The target is a DUF1652 domain-containing protein from Pseudomonas: MFSKPDIQRVLETAFLPSKCECVVAPNETFSVKLLHPESGDIQLYVTGLSLSEVDSSRSIARLVLSLREQRDLMGQMNLSMRRMA

The starting antibody Fv, numbered sequentially along each chain, is: VH: QVQLVQSGAEVKKPGASVKVSCKAFGYTLYVSYIHWVRQAPGQGLEWVGWIGHSSGDTKYAQKFQGRVTMTRDTSISTAYMELSRLRSDDTAVYYCARELQQGPYHWLVVWGQGTMVTVSS VL: DIQMTQSPSSVSASVGDRVTIACRASQDISNLLNWYQQRPGKAPQLLIYAASTLRLGVPSRFSGSGSGTDFTLTINSLQPEDFATYYCQQSYSSVWTFGGGTKLEIK

Backbone model:
């Protein structure tokens, strides 16, 4: 089972140059927010991800791929949000 | 190209069950919620429920509680909806749709082609 | 479950007309309301999210407004391709609900 710091480190590295904000929530869930490095616009903001289901390098890799696909789909659908001023 | 492909049309008798599948192509469903929405002929959209593909958590409309079961198989990126004790008024097209999330905002943007389920004697 | 009431259930209009469709929630849902367009025989398509934000590629003749319980979708200068059924949908609750739909027909 991967620790929280390991998951956070992998996500932060996998999404450079975007800024990655990973926050643990109550009940063993976490959120991922990806911000455009220049504008600060929110590229992706996903909540309710299960810590217990991210328990191997394989499951972390699947998470990274799925988050990348979702970010790309958000961009294709032009659903990005401006970061709150 | 992202697609959701559903299983084929079904004809069932009252009292039977039906299980509809929804397979994703072009990506994994890992962080996605898959919703099921039905539409009886000539009628409006009716939300049935969602399943978290990663977690397996579900939420169902009150109307379907006790008759619907949603499951998924993460290894083949497929979601399922099973509806039991079928009645003639369950005749509808059943859609699966992928939810996207951006903070507090949630939408359905990728829809399957729909599966016609006909319940008749 | 949060009830979404749409009115009218149908409207007959001509090309060039302005059409307004109402959606009322049974409780405050903030701006967590989406609008979908459905052409006959097709799956619904997202039109507006967050009550008033048009999906890119949606013509500017479409607009959404409202917050809380009362929401509207407006189509200015109706075009032939706009004849479809429109649904509001709330995502405030983990239990989603659609409005009953508004069928827009050519007069």
């Amino acid at each position: 089972m991967f620790s929280k710091p390991d998951i956070q480190r992998v996500l932060e590295t996998a999404f450079l140059p975007s800024k990655c904000e990973c926050v643990v929530a109550p009940n063993e869930t976490f959120s991922v927010k990806l911000l455009h490095p220049e504008s600060g616009d929110i590229q992706l903001y996903v909540t309710g991800l299960s810590l217990s289901e991210v328990d191997s390098s394989r499951s972390i890799a699947r998470l990274v791929l799925s988050l990348r696909e979702q970010r790309d789909l958000m961009g294709q659908m032009n659903l990005s949000m401006r970061r709150m001023a | 190209q992202v697609q959701l492909v559903q299983s084929g049309a079904e004809v069932k008798k009252p009292g039977a069950s039906v299980k509809v599948s929804c397979k994703a192509f072009g990506y994994t469903l890992y962080v996605s919620y898959i919703h099921w929405v039905r539409q009886a002929p000539g009628q409006g959209l009716e939300w049935v429920g969602w399943i978290g593909h990663s977690s397996g958590d579900t939420k169902y409309a009150q109307k379907f509680q006790g008759r619907v079961t949603m499951t998924r198989d993460t290894s083949i990126s497929t979601a399922y909806m099973e509806l039991s004790r079928l009645r003639s008024d369950d005749t509808a097209v059943y859609y699966c749709a992928r939810e996207l999330q951006q903070g507090p905002y949630h939408w359905l943007v990728v829809w399957g082609q729909g599966t016609m389920v006909t319940v008749s004697s | 479950d949060i009830q979404m009431t749409q009115s009218p259930s149908s409207v007959s209009a001509s090309v060039g007309d302005r059409v307004t469709i109402a959606c009322r929630a049974s409780q405050d849902i903030s701006n967590l309301l989406n609008w979908y367009q459905q052409r006959p025989g097709k799956a619904p398509q997202l039109l507006i999210y967050a009550a008033s934000t048009l999906r890119l590629g949606v013509p500017s003749r479409f607009s959404g407004s409202g917050s809380g319980t009362d929401f509207t979708l407006t189509i200015n200068s109706l075009q032939p391709e706009d004849f479809a059924t429109y649904y509001c949908q709330q995502s405030y609750s983990s239990v989603w609900t659609f409005g009953g739909g508004t069928k827009l027909e050519i007069k």

All structures and binding outcomes are computed predictions, and none has been checked by experiment.

If heavy-chain Y30->P and light-chain L56->T are introduced into the starting Fv, binding is predicted to weaken. In the parent sequence, heavy-chain Y30 hydrogen-bonds to the backbone of target E53 and rests against target R62 and L63, while light-chain L56 touches target N78. The mutant cannot be placed reliably, so its contacts are unknown. Loss of the tyrosine is a plausible cause, though the two mutations are not separated.

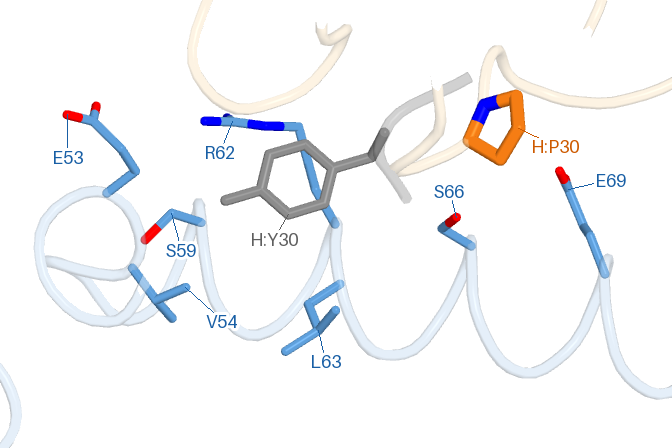
Heavy-chain Y30->P near target E53, R62 and L63, with the old side chain gray, the new one orange and target residues blue. Here and below, any dashes link polar atoms that lie close in one sampled model; the discussion ignores those that don't recur across predictions.

As a variant of the parent sequence, the mutant with heavy-chain Q102->F and W107->Q is predicted to bind about equally well. F102 loses the glutamine's hydrogen bond to the target Y45 backbone and exchanges packing on target L44 and M81 for I42 and Y45, keeping M74. Heavy-chain Q107 only grazes target L79, whereas the tryptophan covers both M74 and L79. Gains and losses may cancel, and neither mutation is kept.

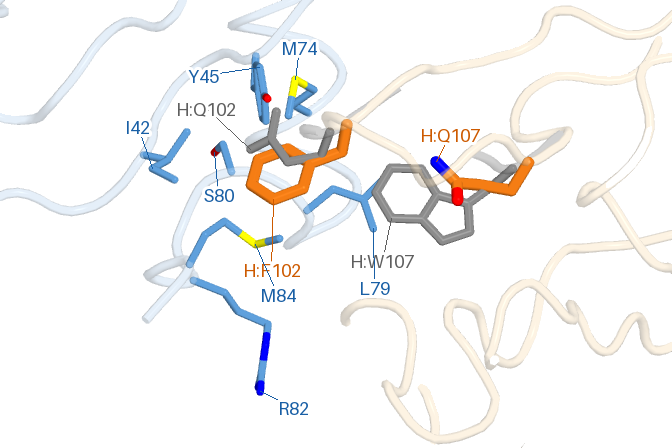
Heavy-chain Q102->F and W107->Q with target I42, Y45, M74 and L79.

The predicted consequence of heavy-chain S32->A and R98->Y is greatly strengthened binding. R98 only brushes target Q70 and L73, but Y98 hydrogen-bonds to the first and packs against the second. Heavy-chain residue 32 stays marginal to the interface. Nearby, heavy-chain Y27 reaches target L73, and the heavy-chain L29 backbone bonds to target E69. A ring with a hydroxyl seems well suited to adjacent nonpolar and polar helix residues, although the alanine may also contribute. This mutant becomes the parent sequence.

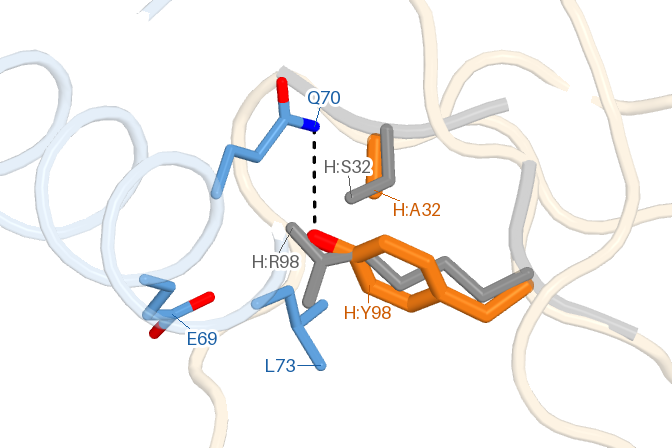
Heavy-chain R98->Y and S32->A with target E69, Q70 and L73.

The binder bearing heavy-chain Y30->Q and light-chain L56->M is expected to engage the target far less tightly than the parent sequence does. Q30 lies against target R62 and S66 but lacks the tyrosine's contacts with target E53 and L63. The heavy-chain Y27 and L29 contacts just gained also disappear, and light-chain residue 56 shifts from target Q76 and M77 to N78. Glutamine probably cannot replace the reach and surface of the ring, though the pair is judged together. Both mutations are dropped.

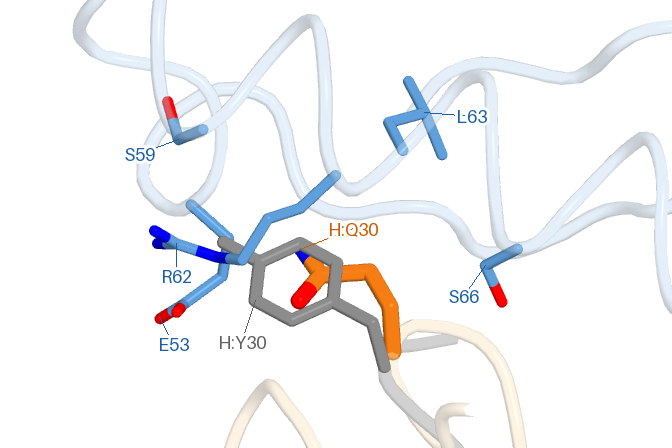
Heavy-chain Y30->Q beside target E53, R62, L63 and S66.

Against the target, the heavy-chain V31->I form is predicted to perform better than the parent sequence. Isoleucine retains the valine's packing on target L49 and S66 and its backbone hydrogen bond to S66, and adds target V46, L67 and Q70. The extra carbon appears to fill a largely hydrophobic space between strand and helix. The mutation is carried forward, despite lost contacts from heavy-chain L29 to target E69 and from light-chain L56 to target M77.

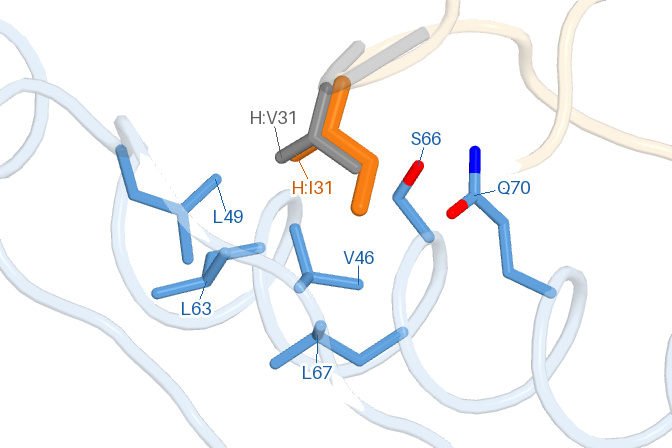
Heavy-chain V31->I among target V46, L49, S66, L67 and Q70.

If heavy-chain Y27->N and L100->R are introduced, binding is predicted to weaken sharply. In the parent sequence, Y27 leans on target E69, and L100 sits against target Q70, L73 and M74. No dependable model of the mutant complex emerges. A charge on that mostly nonpolar patch would likely be costly, as might removal of the aromatic ring, and the parent sequence stands.

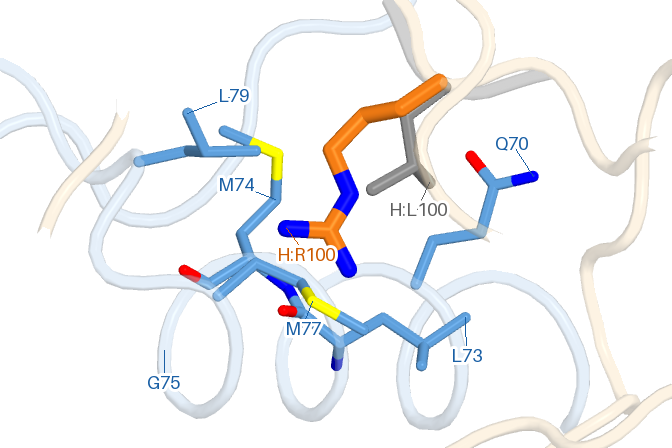
Heavy-chain L100->R laid onto the parent pose, near target Q70, L73 and M74.

As a variant of the parent sequence, light-chain L56->Y is modelled as a similarly effective binder. Tyrosine keeps the leucine's contact with target N78 and extends to target M81 and R82, while the heavy-chain Y30 backbone gains a hydrogen bond to target S66. The added contacts bring no evident benefit, and leucine stays.

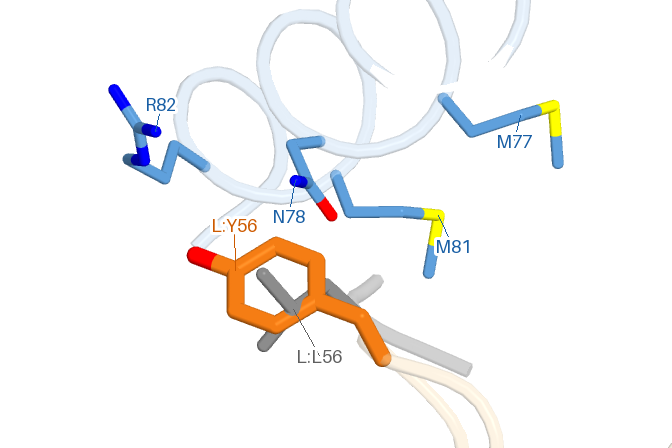
Light-chain L56->Y with target N78, M81 and R82.

The computed consequence of heavy-chain I31->N is weakened binding. Asparagine hydrogen-bonds to target S66 and Q70 and touches target L49 and L63, but gives up the isoleucine's packing on target V46 and L67. Polar bonds apparently do not repay the loss of hydrophobic filling here, so isoleucine is retained.

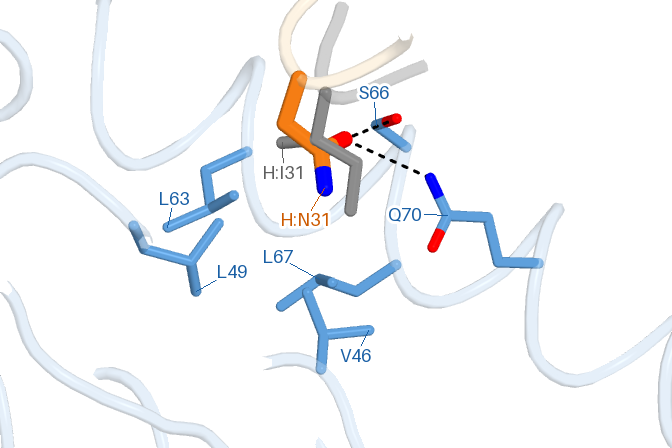
Heavy-chain I31->N among target V46, L49, S66, L67 and Q70.

The binder bearing heavy-chain G52->K and E99->H is predicted to engage the target more tightly than the parent sequence does. G52 has no lasting target contact, whereas K52 forms a salt bridge with target E53. Heavy-chain residue 99 only skims target Q70 in either form, and the heavy-chain Y30 backbone gains a bond to target S66. The salt bridge is the most visible explanation, but removing the glutamate's negative charge may help too. Both mutations enter the parent sequence.

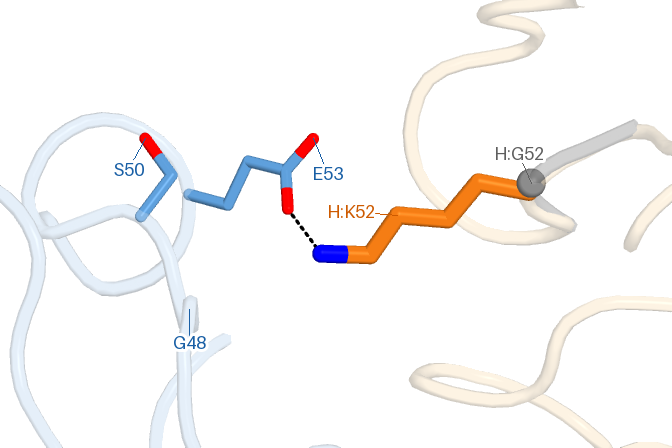
Heavy-chain G52->K near target G48, S50 and E53.

Against the target, the form with light-chain Y49->F and L56->N is expected to perform on a par with the parent sequence. F49, in the framework, meets target L79, where the tyrosine has no consistent contact. N56 settles on target N78 in place of the leucine's glancing contacts with target M77, L79 and M81. These exchanges seem to matter little, and neither is adopted.

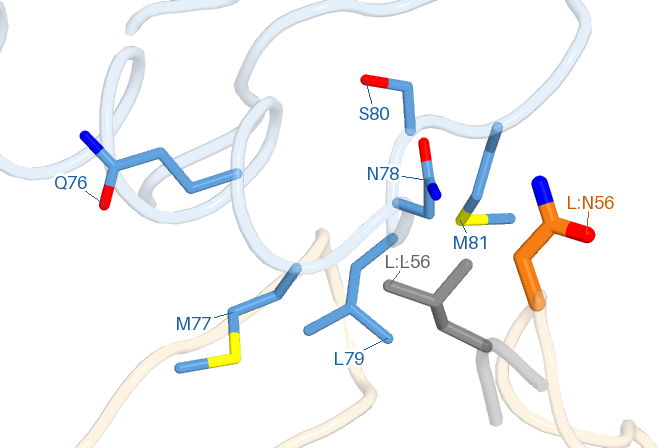
Light-chain L56->N alongside target Q76 through M81.

If heavy-chain S54->G is introduced, predicted binding stays about the same. The serine's hydrogen bond to target E53 disappears, and heavy-chain D57 comes close to that like-charged residue, while heavy-chain Y27 gains a bond to the target E69 backbone. The serine's bond appears either dispensable or compensated. The parent sequence is unchanged.

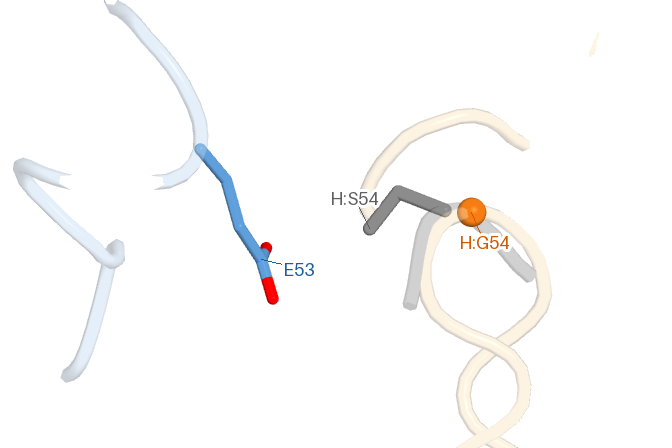
Heavy-chain S54->G beside target E53.

As a variant of the parent sequence, light-chain L56->W is computed to be an equally effective binder. Tryptophan rests on target N78, replacing the leucine's faint contacts nearby, and heavy-chain V109 and V110 pick up target L73. As with tyrosine, a large ring at this position offers no apparent advantage, and it is not kept.

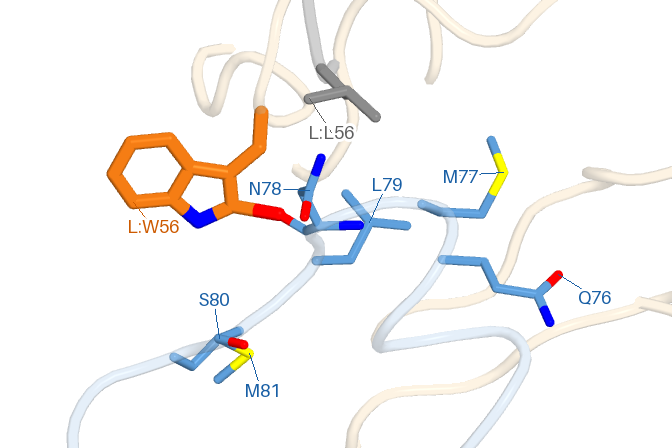
Light-chain L56->W alongside target Q76 through M81.

The predicted consequence of heavy-chain I31->Y is weakened binding. Tyrosine leaves target L49, L67 and Q70 to lie against target V54, R62, L63 and S66, bonding to the backbone of target E53 and S59. Heavy-chain Y30 loses its hydrogen bonds to target E53 and S66, and heavy-chain Y98 loses its bond to target Q70. The ring is probably too large for the isoleucine's space and intrudes on its neighbour's site. Isoleucine remains.

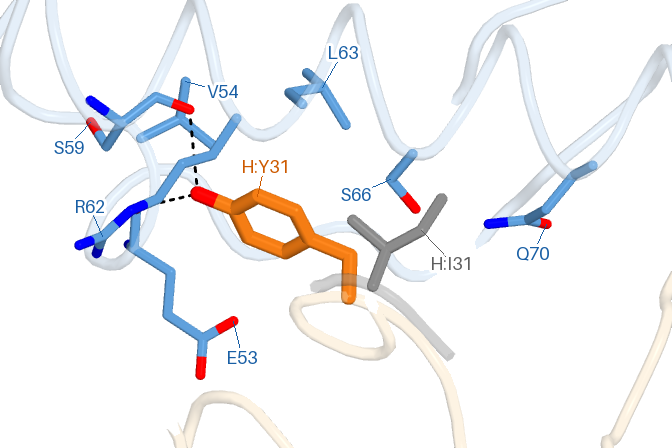
Heavy-chain I31->Y with target E53, V54, S59, R62, L63 and S66.

The binder bearing heavy-chain S54->D and L100->I is expected to engage the target less tightly than the parent sequence does. D54 replaces a hydrogen bond to target E53 with a nearby like charge. I100 keeps target L73 and M74 but loses Q70, and heavy-chain W107 and V109 lose target M74 and M77, respectively. Charge repulsion and the altered branching could each contribute, and neither mutation is retained.

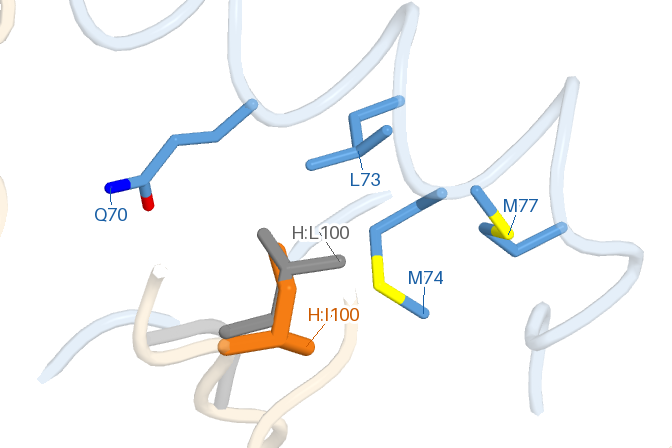
Heavy-chain L100->I with target Q70, L73, M74 and M77.

Against the target, the form with heavy-chain K52->H and G103->V is predicted to perform far worse than the parent sequence. Histidine, shorter and mostly neutral, loses the salt bridge to target E53. V103 preserves the backbone-to-backbone hydrogen bond with target Y45 and adds packing on target Y45, V46 and T47, but heavy-chain Q101 loses its bond to the T47 side chain. The missing charge pair, crowding at the strand, or both may be responsible. The mutant is set aside.

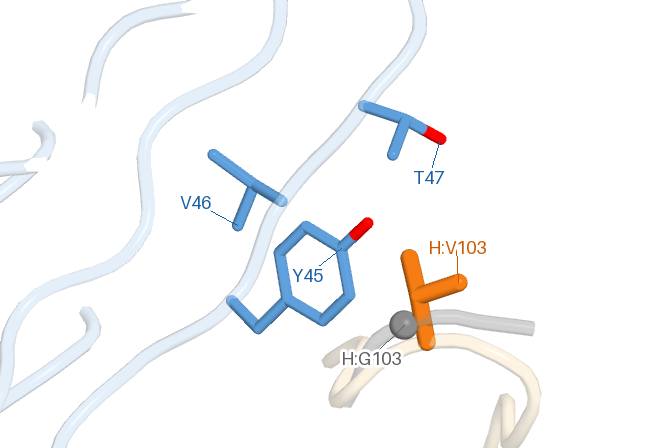
Heavy-chain G103->V against target Y45, V46 and T47.

If heavy-chain S55->H is introduced, binding is expected to stay about the same. Histidine packs against target E53, which serine scarcely reaches. Further contact may add little at a glutamate already engaged by heavy-chain K52 and S54, and serine is kept.

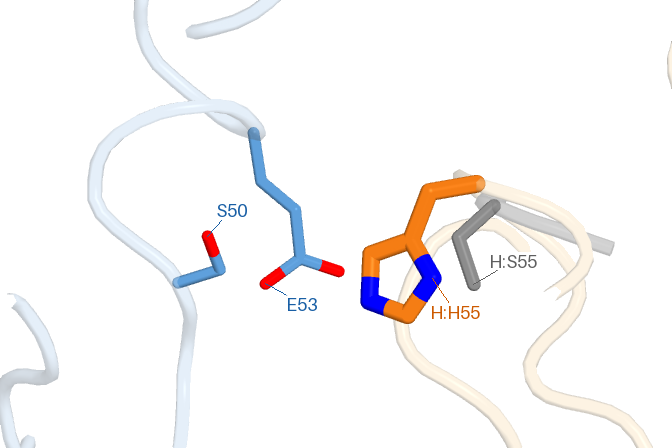
Heavy-chain S55->H near target S50 and E53.

The best design overall carries heavy-chain V31->I, S32->A, G52->K, R98->Y and E99->H. It is predicted to bind far better than the starting Fv, through a confidently modelled interface.

Its sequence is: VH: QVQLVQSGAEVKKPGASVKVSCKAFGYTLYIAYIHWVRQAPGQGLEWVGWIKHSSGDTKYAQKFQGRVTMTRDTSISTAYMELSRLRSDDTAVYYCAYHLQQGPYHWLVVWGQGTMVTVSS VL: DIQMTQSPSSVSASVGDRVTIACRASQDISNLLNWYQQRPGKAPQLLIYAASTLRLGVPSRFSGSGSGTDFTLTINSLQPEDFATYYCQQSYSSVWTFGGGTKLEIK

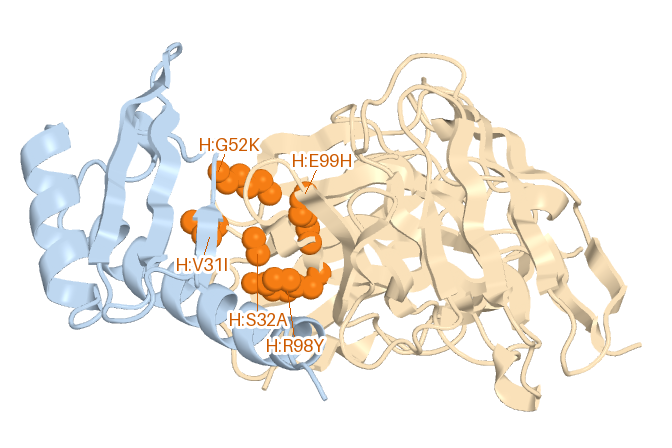
The whole final complex, with the target pale blue, the binder pale orange and side chains that differ from the start as orange spheres.

The predictions favor a binder that grips the target's helix and adjacent strand mainly through its heavy chain. In the first heavy-chain loop, they favor tyrosine at 30, spanning target E53, R62 and L63, and a medium-sized aliphatic residue at 31, where isoleucine outperforms valine, asparagine and tyrosine. In the second, they favor lysine at 52 opposite target E53, and in the third, tyrosine at 98 against target Q70 and L73. These last two gains are seen only alongside heavy-chain H99 and A32, respectively. The favored interface also keeps heavy-chain L100 on target L73 and M74, and heavy-chain Q101 through G103 hydrogen-bonded along target Y45 and T47.

Light-chain position 56 tolerates varied side chains without predicted gain, and glycine at heavy-chain 54 or histidine at 55 makes little difference. The predictions disfavor a small polar or bulky aromatic residue at heavy-chain 31. With less certainty, because the evidence comes from paired mutations, they also argue against removing heavy-chain Y27, Y30 or K52, placing an acid beside target E53, charging or rebranching heavy-chain L100, and enlarging heavy-chain G103.